# Antibody Fv replacements against a Bacillus taeanensis DUF2187 protein

The starting design was a 224-residue antibody Fv set against the DUF2187 domain-containing protein of Bacillus taeanensis. Its heavy chain lay over a target loop and the neighbouring strands, while its light chain reached a helical stretch alongside. All structures and binding outcomes here came from computed predictions, and none was measured.

Target sequence: MSFFKKGIEGESLVEVNPRDIIETKDGLIGEVISVLNNTVVANISLTPNIEKLGIEHMNQVFHHKEFKVIKKSS

Starting design: VH: EVQLQQSGAELVKPGASVKLSCTASGFDIRFYFIHWVKQRPEKGLEWIGRIYPLSGTTKYDPKFQDKATITADTSSNTAYLQLSSLTSEDTAVYYCAGGRLLALFYWGQGTTLTVSS VL: DIQMTQSPASLSASVGETVTITCRASGNISGFLAWYQQKQGKSPQLLVYNTKSLADGVPSRFSGSGSGTQYSLKINSLQPEDFGSYYCQHVTLLPWTFGGGTKLEIK

Co-folded model of the target and the binder:
Amino acid sequence: MSFFKKGIEGESLVEVNPRDIIETKDGLIGEVISVLNNTVVANISLTPNIEKLGIEHMNQVFHHKEFKVIKKSS
Amino acid sequence: EVQLQQSGAELVKPGASVKLSCTASGFDIRFYFIHWVKQRPEKGLEWIGRIYPLSGTTKYDPKFQDKATITADTSSNTAYLQLSSLTSEDTAVYYCAGGRLLALFYWGQGTTLTVSS
Amino acid sequence: DIQMTQSPASLSASVGETVTITCRASGNISGFLAWYQQKQGKSPQLLVYNTKSLADGVPSRFSGSGSGTQYSLKINSLQPEDFGSYYCQHVTLLPWTFGGGTKLEIK
């Protein structure tokens, strides 16, 4: 089980693990691939109709403030 | 608190260039696209383009391709819009906005640019 | 490029009324549509993303709907703070484009 470290002033601790499903403030849906200090790498191919955006790289970096976990891997 | 603070109003002559700035606080611009949007009086909103500051990759609406240059400095958490060869058609309010791929959810207060002889 | 046709261009309504603003896309945008509110003299603010998802802090009297090329924003029981301009935007392939806007005025 991996956690983001709480940042200085006002940042929340976010529990997130590889294979968790996350949602961003604008509705991207990602599967977490790796968890870093204050960020995750997540694959956003789960976002409905994402192929229609013409995005070249589905692995994206997200700061812990900009997503919520919507499904835990276990 | 999240904020995008834009530089002050500009009055410039035709033919000149101008560089507008947009400084973020409360978030790190490396993890967002920073977009620029033009609004002329009594006109709607026009998307100019965006930068992903982590990679420096930019995309533009073709009609702004030869007018606008978007850059970012991650060490100062600041994005820039440079407009060249200014004409009266460039007189507008310019907004910076922060987002990812599906919406613009942080907006600056706007910078008024007036191009006048 | 996808063009957004927004209607009406202006609309007068009273507090307490329900209004609907529409946007038509020139091609299928698959629900990748956002709505913004701009009050006089202020910057735009996100209201709705993904057709019907409300941005944080947006009251439930706002609702978005639509699919394919046809989309709507409905405002139930207008409040004094709802008057201003509204814009739709597609967020599919670049370039992104906005609708022409709807100015909502108090009657």
């Amino acid at each position: 089980m991996s956690f983001f470290k709480k940042g200085i002033e006002g940042e929340s601790l976010v529990e997130v693990n590889p294979r968790d499903i996350i949602e961003t403030k604008d509705g991207l849906i990602g599967e977490v691939i790796s968890v870093l200090n204050n960020t995750v790498v997540a694959n956003i191919s789960l976002t409905p109709n994402i192929e229609k955006l013409g995005i070249e790289h589905m692995n994206q970096v997200f700061h812990h403030k900009e997503f919520k976990v919507i499904k835990k891997s276990s | 608190e999240v904020q995008l603070q834009q530089s002050g109003a500009e009055l410039v002559k035709p033919g000149a260039s101008v560089k507008l700035s947009c400084t973020a606080s409360g978030f790190d611009i490396r993890f967002y696209f920073i977009h620029w949007v033009k609004q002329r009086p009594e006109k709607g909103l026009e998307w100019i383009g965006r930068i992903y500051p982590l990679s420096g990759t930019t995309k533009y609406d073709p009609k702004f391709q030869d007018k606008a240059t978007i850059t970012a400095d991650t060490s100062s958490n600041t994005a820039y819009l440079q407009l060249s060869s200014l004409t009266s058609e460039d007189t507008a309010v310019y907004y910076c906005a922060g987002g990812r791929l599906l919406a613009l959810f942080y907006w600056g207060q706007g910078t008024t640019l007036t191009v006048s002889s | 490029d996808i063009q957004m046709t927004q209607s009406p261009a202006s609309l007068s309504a009273s507090v307490g009324e329900t209004v609907t603003i529409t946007c038509r896309a020139s091609g299928n945008i698959s629900g990748f549509l956002a709505w913004y509110q701009q009050k006089q003299g202020k910057s735009p603010q996100l209201l709705v993303y993904n057709t019907k998802s409300l941005a944080d802090g947006v009251p439930s009297r706002f609702s978005g709907s639509g699919s394919g090329t046809q989309y709507s924003l409905k405002i139930n029981s207008l409040q004094p703070e709802d008057f201003g301009s509204y814009y739709c935007q597609h967020v599919t392939l670049l370039p992104w484009t906005f609708g022409g806007g709807t100015k909502l005025e108090i009657k």

Binder residues carry H: for the heavy chain or L: for the light chain, and target residues have no prefix. Numbering is sequential along each chain and follows no antibody scheme.

CDR-H3 formed the centre of the starting interface. The backbones of H:L101 and H:L102 hydrogen-bonded to D26, H:F105 rested against K25 and D26, and H:R100 reached the strand from Q60 to F62. In CDR-H1, H:F31 covered T39, V61 and H63, and H:Y32 met E66. L:S30, L:F32 and L:L93 gathered around the patch formed by N49, K52 and L53, while the framework residue L:Y49 touched D26 and G27.

Each mutant was made from and compared with the baseline, the best design up to that point.

## H:R100L and L:F32Y

Provided H:R100L and L:F32Y were present, the binder's hold on the target was predicted to tighten. In CDR-H3, the arginine's hydrogen bonds to Q60 and the V61 backbone were lost, but leucine kept F62 and added packing against T24 and D26. In CDR-L1, tyrosine retained the phenylalanine's contacts with N49 and L53, reached K52 and hydrogen-bonded to the P48 backbone. Elsewhere, H:Y106 gained a hydrogen bond to K25.

A nonpolar side chain beside F62 and a hydroxyl near exposed backbone were both plausible gains, though their contributions could not be separated. Both replacements entered the baseline.

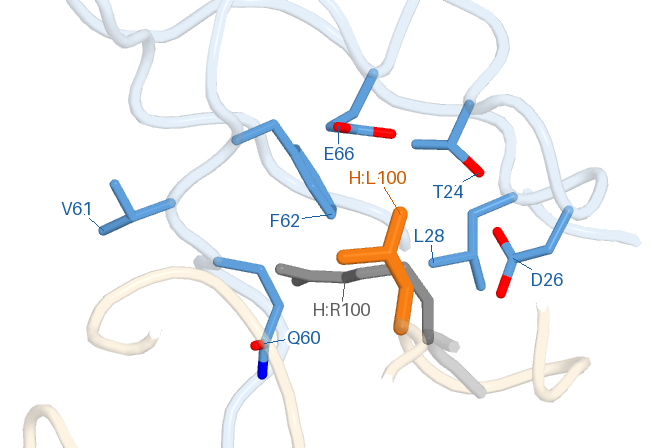
H:R100L with the old side chain in gray, the new one in orange, and target residues including T24, D26, Q60, V61 and F62 in blue. In every panel, a dashed line is a polar contact in that particular model; only those that persist from model to model count as bonds in the text.

## H:Y52H and H:L100Q

Predicted engagement of the target by the H:Y52H and H:L100Q mutant waned sharply. In CDR-H2, H:Y52 had only grazed V61, and histidine made no consistent contact. Glutamine stayed against D26 and F62 but lost T24, and the neighbouring H:L101 lost Q60. A polar amide may have suited the surface around F62 poorly, although the histidine could have shared the blame. The baseline was kept.

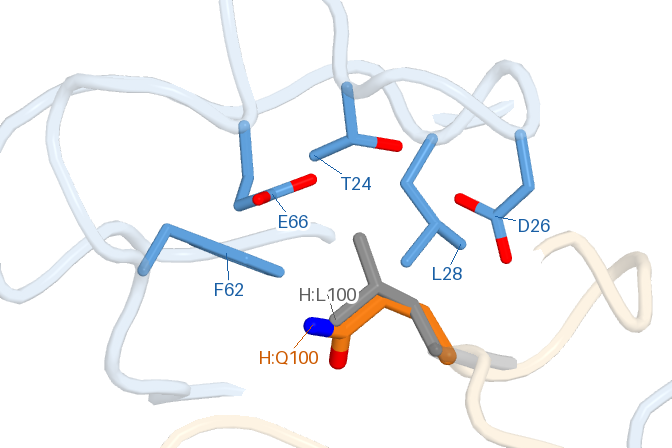
H:L100Q beside target residues T24, D26, L28, F62 and E66.

## L:N28H and L:T92L

With L:N28H and L:T92L in place, affinity for the target was expected to decrease. L:N28 in CDR-L1 had brushed K52, whereas histidine found no lasting partner. In CDR-L3, leucine turned the threonine's faint contact with K52 and L53 into packing against N49 and K52.

H:R50 gained hydrogen bonds to the target backbone, but L:S30 lost N49, L:Y32 lost L53 and H:L101 lost Q60. The larger leucine may have crowded CDR-L1 at a patch it already occupied. Neither replacement was retained.

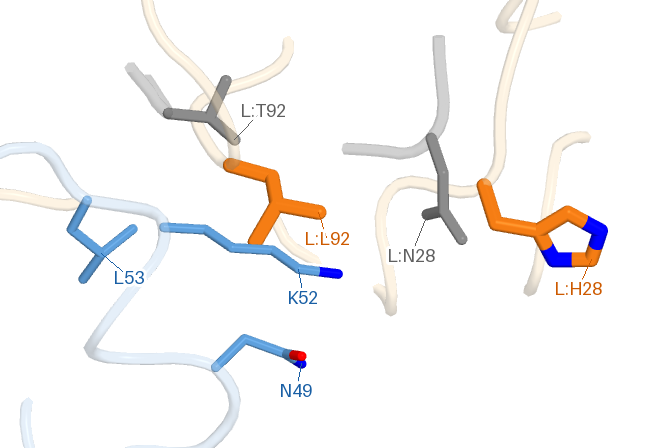
L:T92L and L:N28H beside target residues N49, K52 and L53.

## H:F31R and L:T92A

Given H:F31R and L:T92A, predicted binding was greatly diminished. H:F31 had lain against T39 and V61, while L:T92 had only skimmed K52 and L53. The mutant could not be placed reliably on the target, so its contacts were unknown. Putting a charge where a ring had covered V61 seemed the likelier cause, but the alanine could not be excluded. The baseline stood.

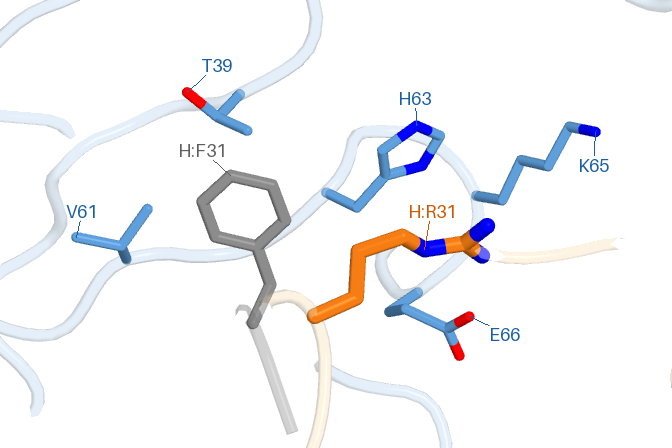
H:F31R laid onto the earlier design's pose, near target residues including T39, V61 and H63.

## L:Y32N and L:L93W

With L:Y32N and L:L93W, the binder was predicted to hold the target far less firmly. L:Y32 had bonded to the P48 backbone and lain against N49, K52 and L53. L:L93 in CDR-L3 had touched K52 and shared a backbone-to-backbone hydrogen bond with it. No trustworthy arrangement emerged for the mutant. Asparagine was probably too short to stand in for the tyrosine, and tryptophan may have been too bulky beside the helix. Both were dropped.

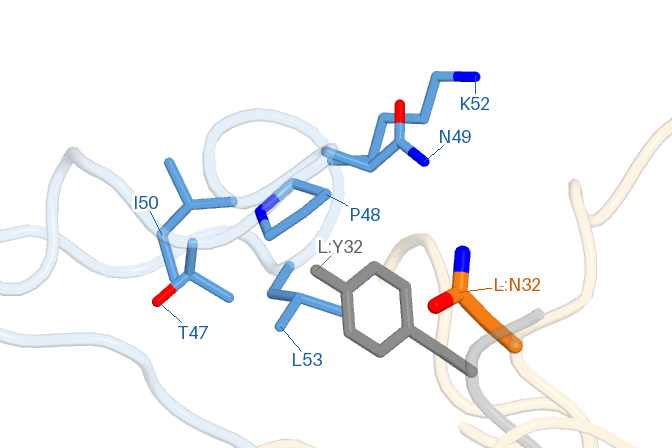
L:Y32N with target residues including P48, N49, K52 and L53.

## H:Y32D and H:L102W

Once H:Y32D and H:L102W were present, the binder's modelled hold loosened greatly. H:Y32 had leaned on E66 and hydrogen-bonded to it. H:L102 had bonded to D26 through its backbone and fitted against D26, G27, L28 and L53. The mutant's position was too uncertain to assign contacts. Aspartate could have repelled E66, and tryptophan could have pushed CDR-H3 away from D26. The baseline did not change.

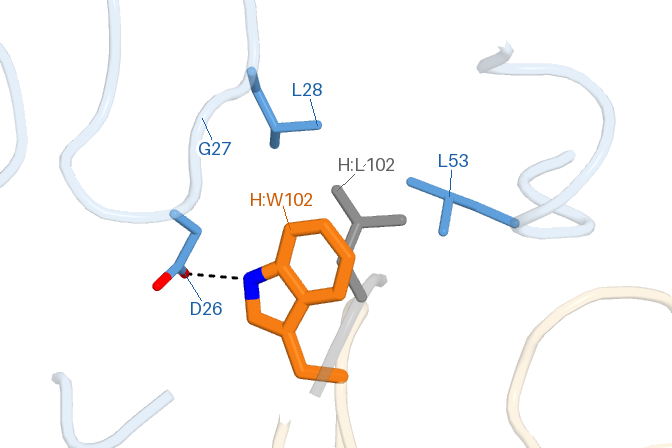
H:L102W with target residues D26, G27, L28 and L53.

## H:Y32R and L:Y32N

Computed engagement by the H:Y32R and L:Y32N mutant fell steeply. The pair removed the heavy-chain tyrosine that bonded to E66 and the light-chain tyrosine that bonded to the P48 backbone, and no dependable complex was obtained. Arginine might have been expected to complement E66, but it could not be judged separately, since L:Y32N had already appeared in a much weaker mutant. Neither was carried forward.

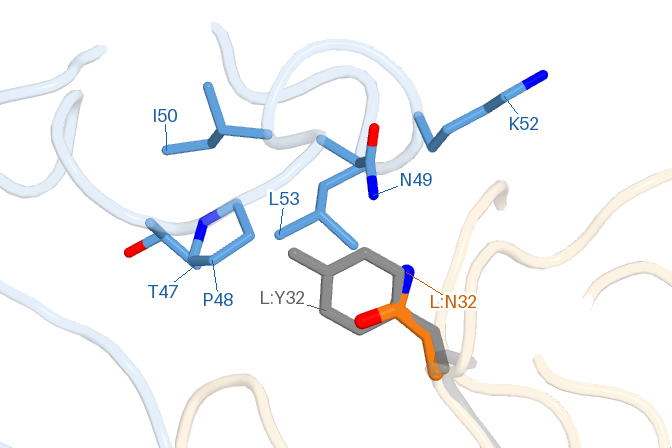
L:Y32N laid onto the earlier design's pose, near target residues including P48, N49, K52 and L53.

## H:F33Y

In the case of H:F33Y, predicted affinity stayed about where it was. This CDR-H1 phenylalanine had made no consistent target contact, and tyrosine only just reached Q60. Elsewhere, L:Y32 picked up T47. The added hydroxyl apparently found little to do, and the baseline kept phenylalanine.

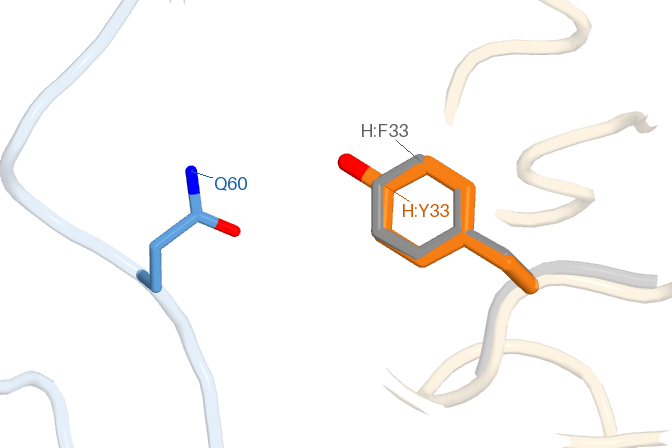
H:F33Y beside target residue Q60.

## L:S30Y

Given L:S30Y, binding was expected to improve. In the baseline, this CDR-L1 serine had rested against N49 alone, whereas tyrosine spanned N49 and K52. L:T92 and L:L93 also settled against L53. In exchange, H:L102 lost L53, L:Y32 lost N49, and the backbone bond between L:L93 and K52 disappeared.

An aromatic ring can lie along the aliphatic part of a lysine, and this broader coverage may have outweighed the losses. As the only replacement, L:S30Y accounted for the gain, and it joined the baseline.

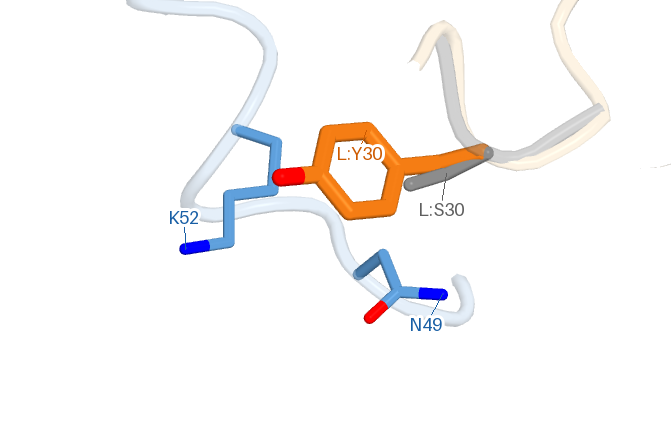
L:S30Y beside target residues N49 and K52.

## H:L100M

With H:L100M, the binder was predicted to hold the target less firmly. Methionine kept the leucine's contacts with T24, D26 and F62 and extended to E66, but the backbone of H:A103 lost its hydrogen bond to D26. Taken with arginine and glutamine, this suggested that the site preferred a compact, branched, nonpolar side chain to a longer, flexible one. Leucine stayed.

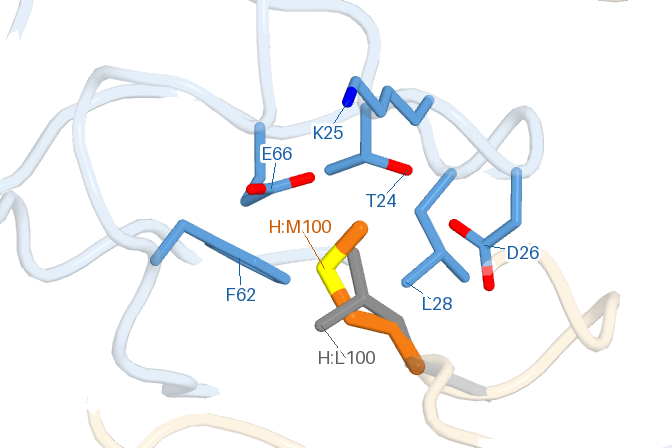
H:L100M among target residues including T24, D26, F62 and E66.

## H:F31Y and L:L93W

When H:F31Y and L:L93W were present, the computed hold on the target loosened. Tyrosine preserved the phenylalanine's contacts with T39 and V61 but lost H63. L:L93 had sat against L53, whereas tryptophan merely grazed K52 and L53, although H:L102 regained L53. Both larger side chains seemed to fit less closely, and the cost could not be assigned to either alone. The baseline was retained.

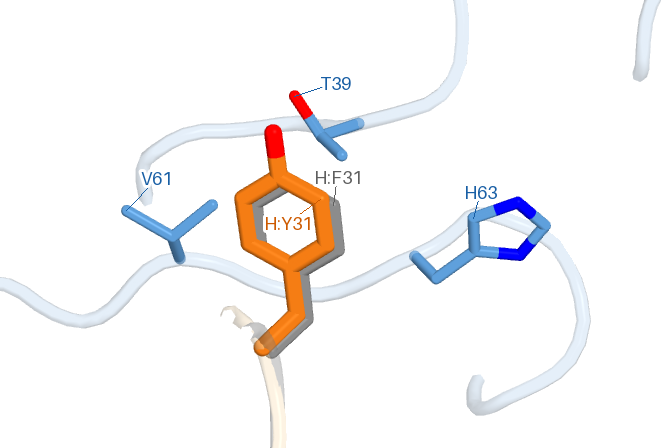
H:F31Y beside target residues T39, V61 and H63.

## H:F31I

Modelled engagement of the target by the H:F31I mutant waned. Isoleucine still met V61 and H63 but no longer reached T39, and the backbone bond from H:A103 to D26 was lost. Hydrophobicity alone appeared insufficient here, and the flat phenyl ring probably matched the strand surface better. Phenylalanine remained in the baseline.

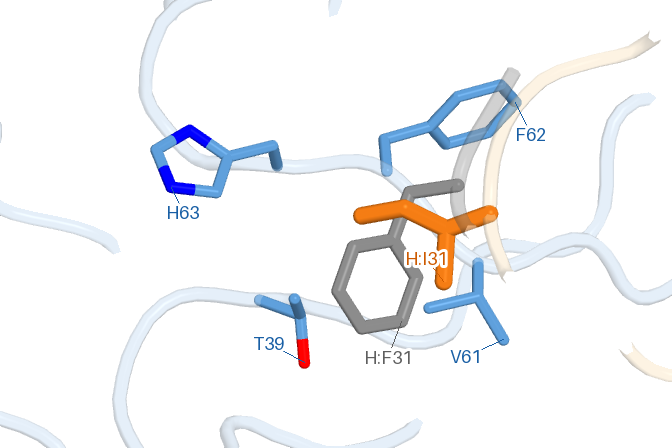
H:F31I beside target residues T39, V61, F62 and H63.

## H:L101G and L:L93Y

Following H:L101G and L:L93Y, affinity for the target was predicted to increase. Glycine in CDR-H3 gave up the leucine's packing against L28, I55 and Q60 but kept the backbone bond to D26. In CDR-L3, tyrosine lay against K52 where leucine had met L53.

H:F33 now touched I55, H:R50 hydrogen-bonded to the G54 backbone, and H:Y52 bonded to Q60. Meanwhile H:F31 lost T39, H:L100 lost its packing against D26, and L:T92 lost L53. Removing the H:L101 side chain may have let the other heavy-chain loops approach I55 and Q60, but neither replacement was tested alone. Both entered the baseline.

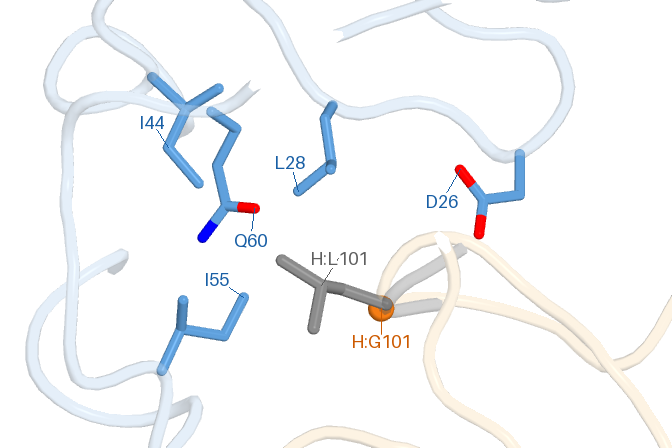
H:L101G among target residues D26, L28, I44, I55 and Q60.

## H:F31Q and H:G99I

Given H:F31Q and H:G99I, expected binding was severely diminished. H:F31 had covered V61, and H:G99 in CDR-H3 had lightly touched D26. The mutant had no reliable placement from which to read new contacts. Glutamine probably made a poor partner for V61, while isoleucine may have crowded or reshaped the loop near D26. Both were discarded.

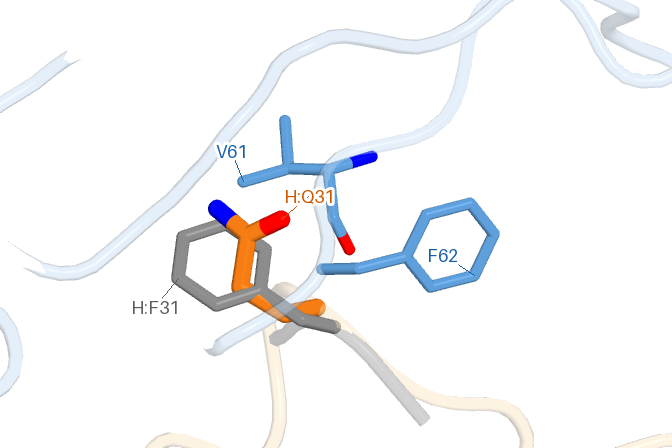
H:F31Q laid onto the earlier design's pose, near target residues V61 and F62.

## L:Y32V

With L:Y32V, the binder was computed to hold the target much less firmly. Tyrosine had bonded to the P48 backbone and pressed against P48 and L53, whereas valine only brushed N49. Farther away, H:G26 lost its backbone bond to K65 and H:T57 lost E56. This single replacement suggested that the position needed a long aromatic side chain, consistent with both L:Y32N mutants. Tyrosine was kept.

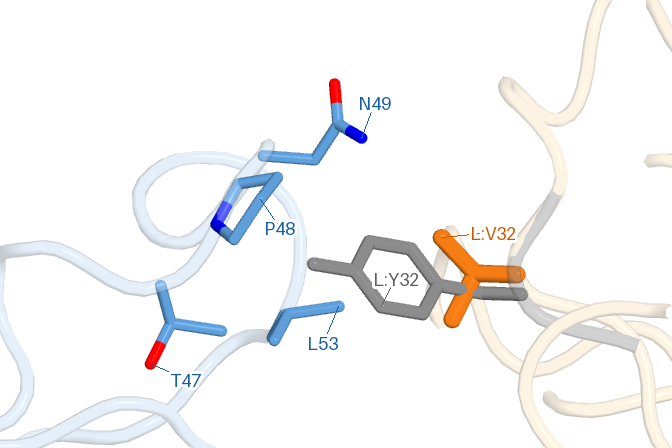
L:Y32V beside target residues T47, P48, N49 and L53.

## The design with H:R100L, H:L101G, L:S30Y, L:F32Y and L:L93Y

The best design overall carried these five replacements. It was predicted to bind far better than the starting design, and its interface was modelled with confidence.

Final design: VH: EVQLQQSGAELVKPGASVKLSCTASGFDIRFYFIHWVKQRPEKGLEWIGRIYPLSGTTKYDPKFQDKATITADTSSNTAYLQLSSLTSEDTAVYYCAGGLGLALFYWGQGTTLTVSS VL: DIQMTQSPASLSASVGETVTITCRASGNIYGYLAWYQQKQGKSPQLLVYNTKSLADGVPSRFSGSGSGTQYSLKINSLQPEDFGSYYCQHVTYLPWTFGGGTKLEIK

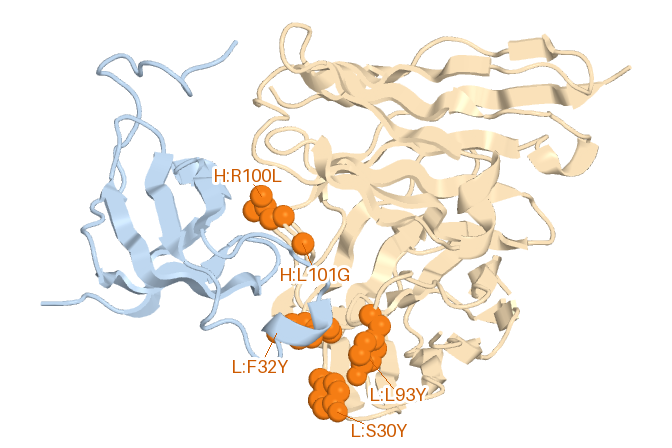
The whole final complex, with the target in pale blue, the binder in pale orange and the side chains that differ from the start as orange spheres.

## What the predictions favored

The predictions favored a CDR-H3 whose backbone, from H:L100 to H:A103, hydrogen-bonded to D26. Compact leucines at H:100 and H:102 covered the surfaces around F62 and L28, while H:F105, H:Y106 and L:Y49 surrounded K25. On the heavy-chain flank, phenylalanine was preferred at H:31 against V61, and H:Y32 bonded to E66. CDR-H2 reached G54, E56 and Q60, including a salt bridge from H:K59 to E56.

The target's stretch from P48 to L53 favored light-chain tyrosines, with the clearest evidence at L:30 and L:32. Tyrosine at L:93 and glycine at H:101 were supported only as a pair.

The clearest things to avoid for predicted binding were a short side chain at L:32, isoleucine at H:31 and methionine at H:100. Paired replacements also cautioned, less directly, against polar residues at H:31 or H:100, either charge at H:32, added bulk at H:99 or L:92, and tryptophan at H:102 or L:93.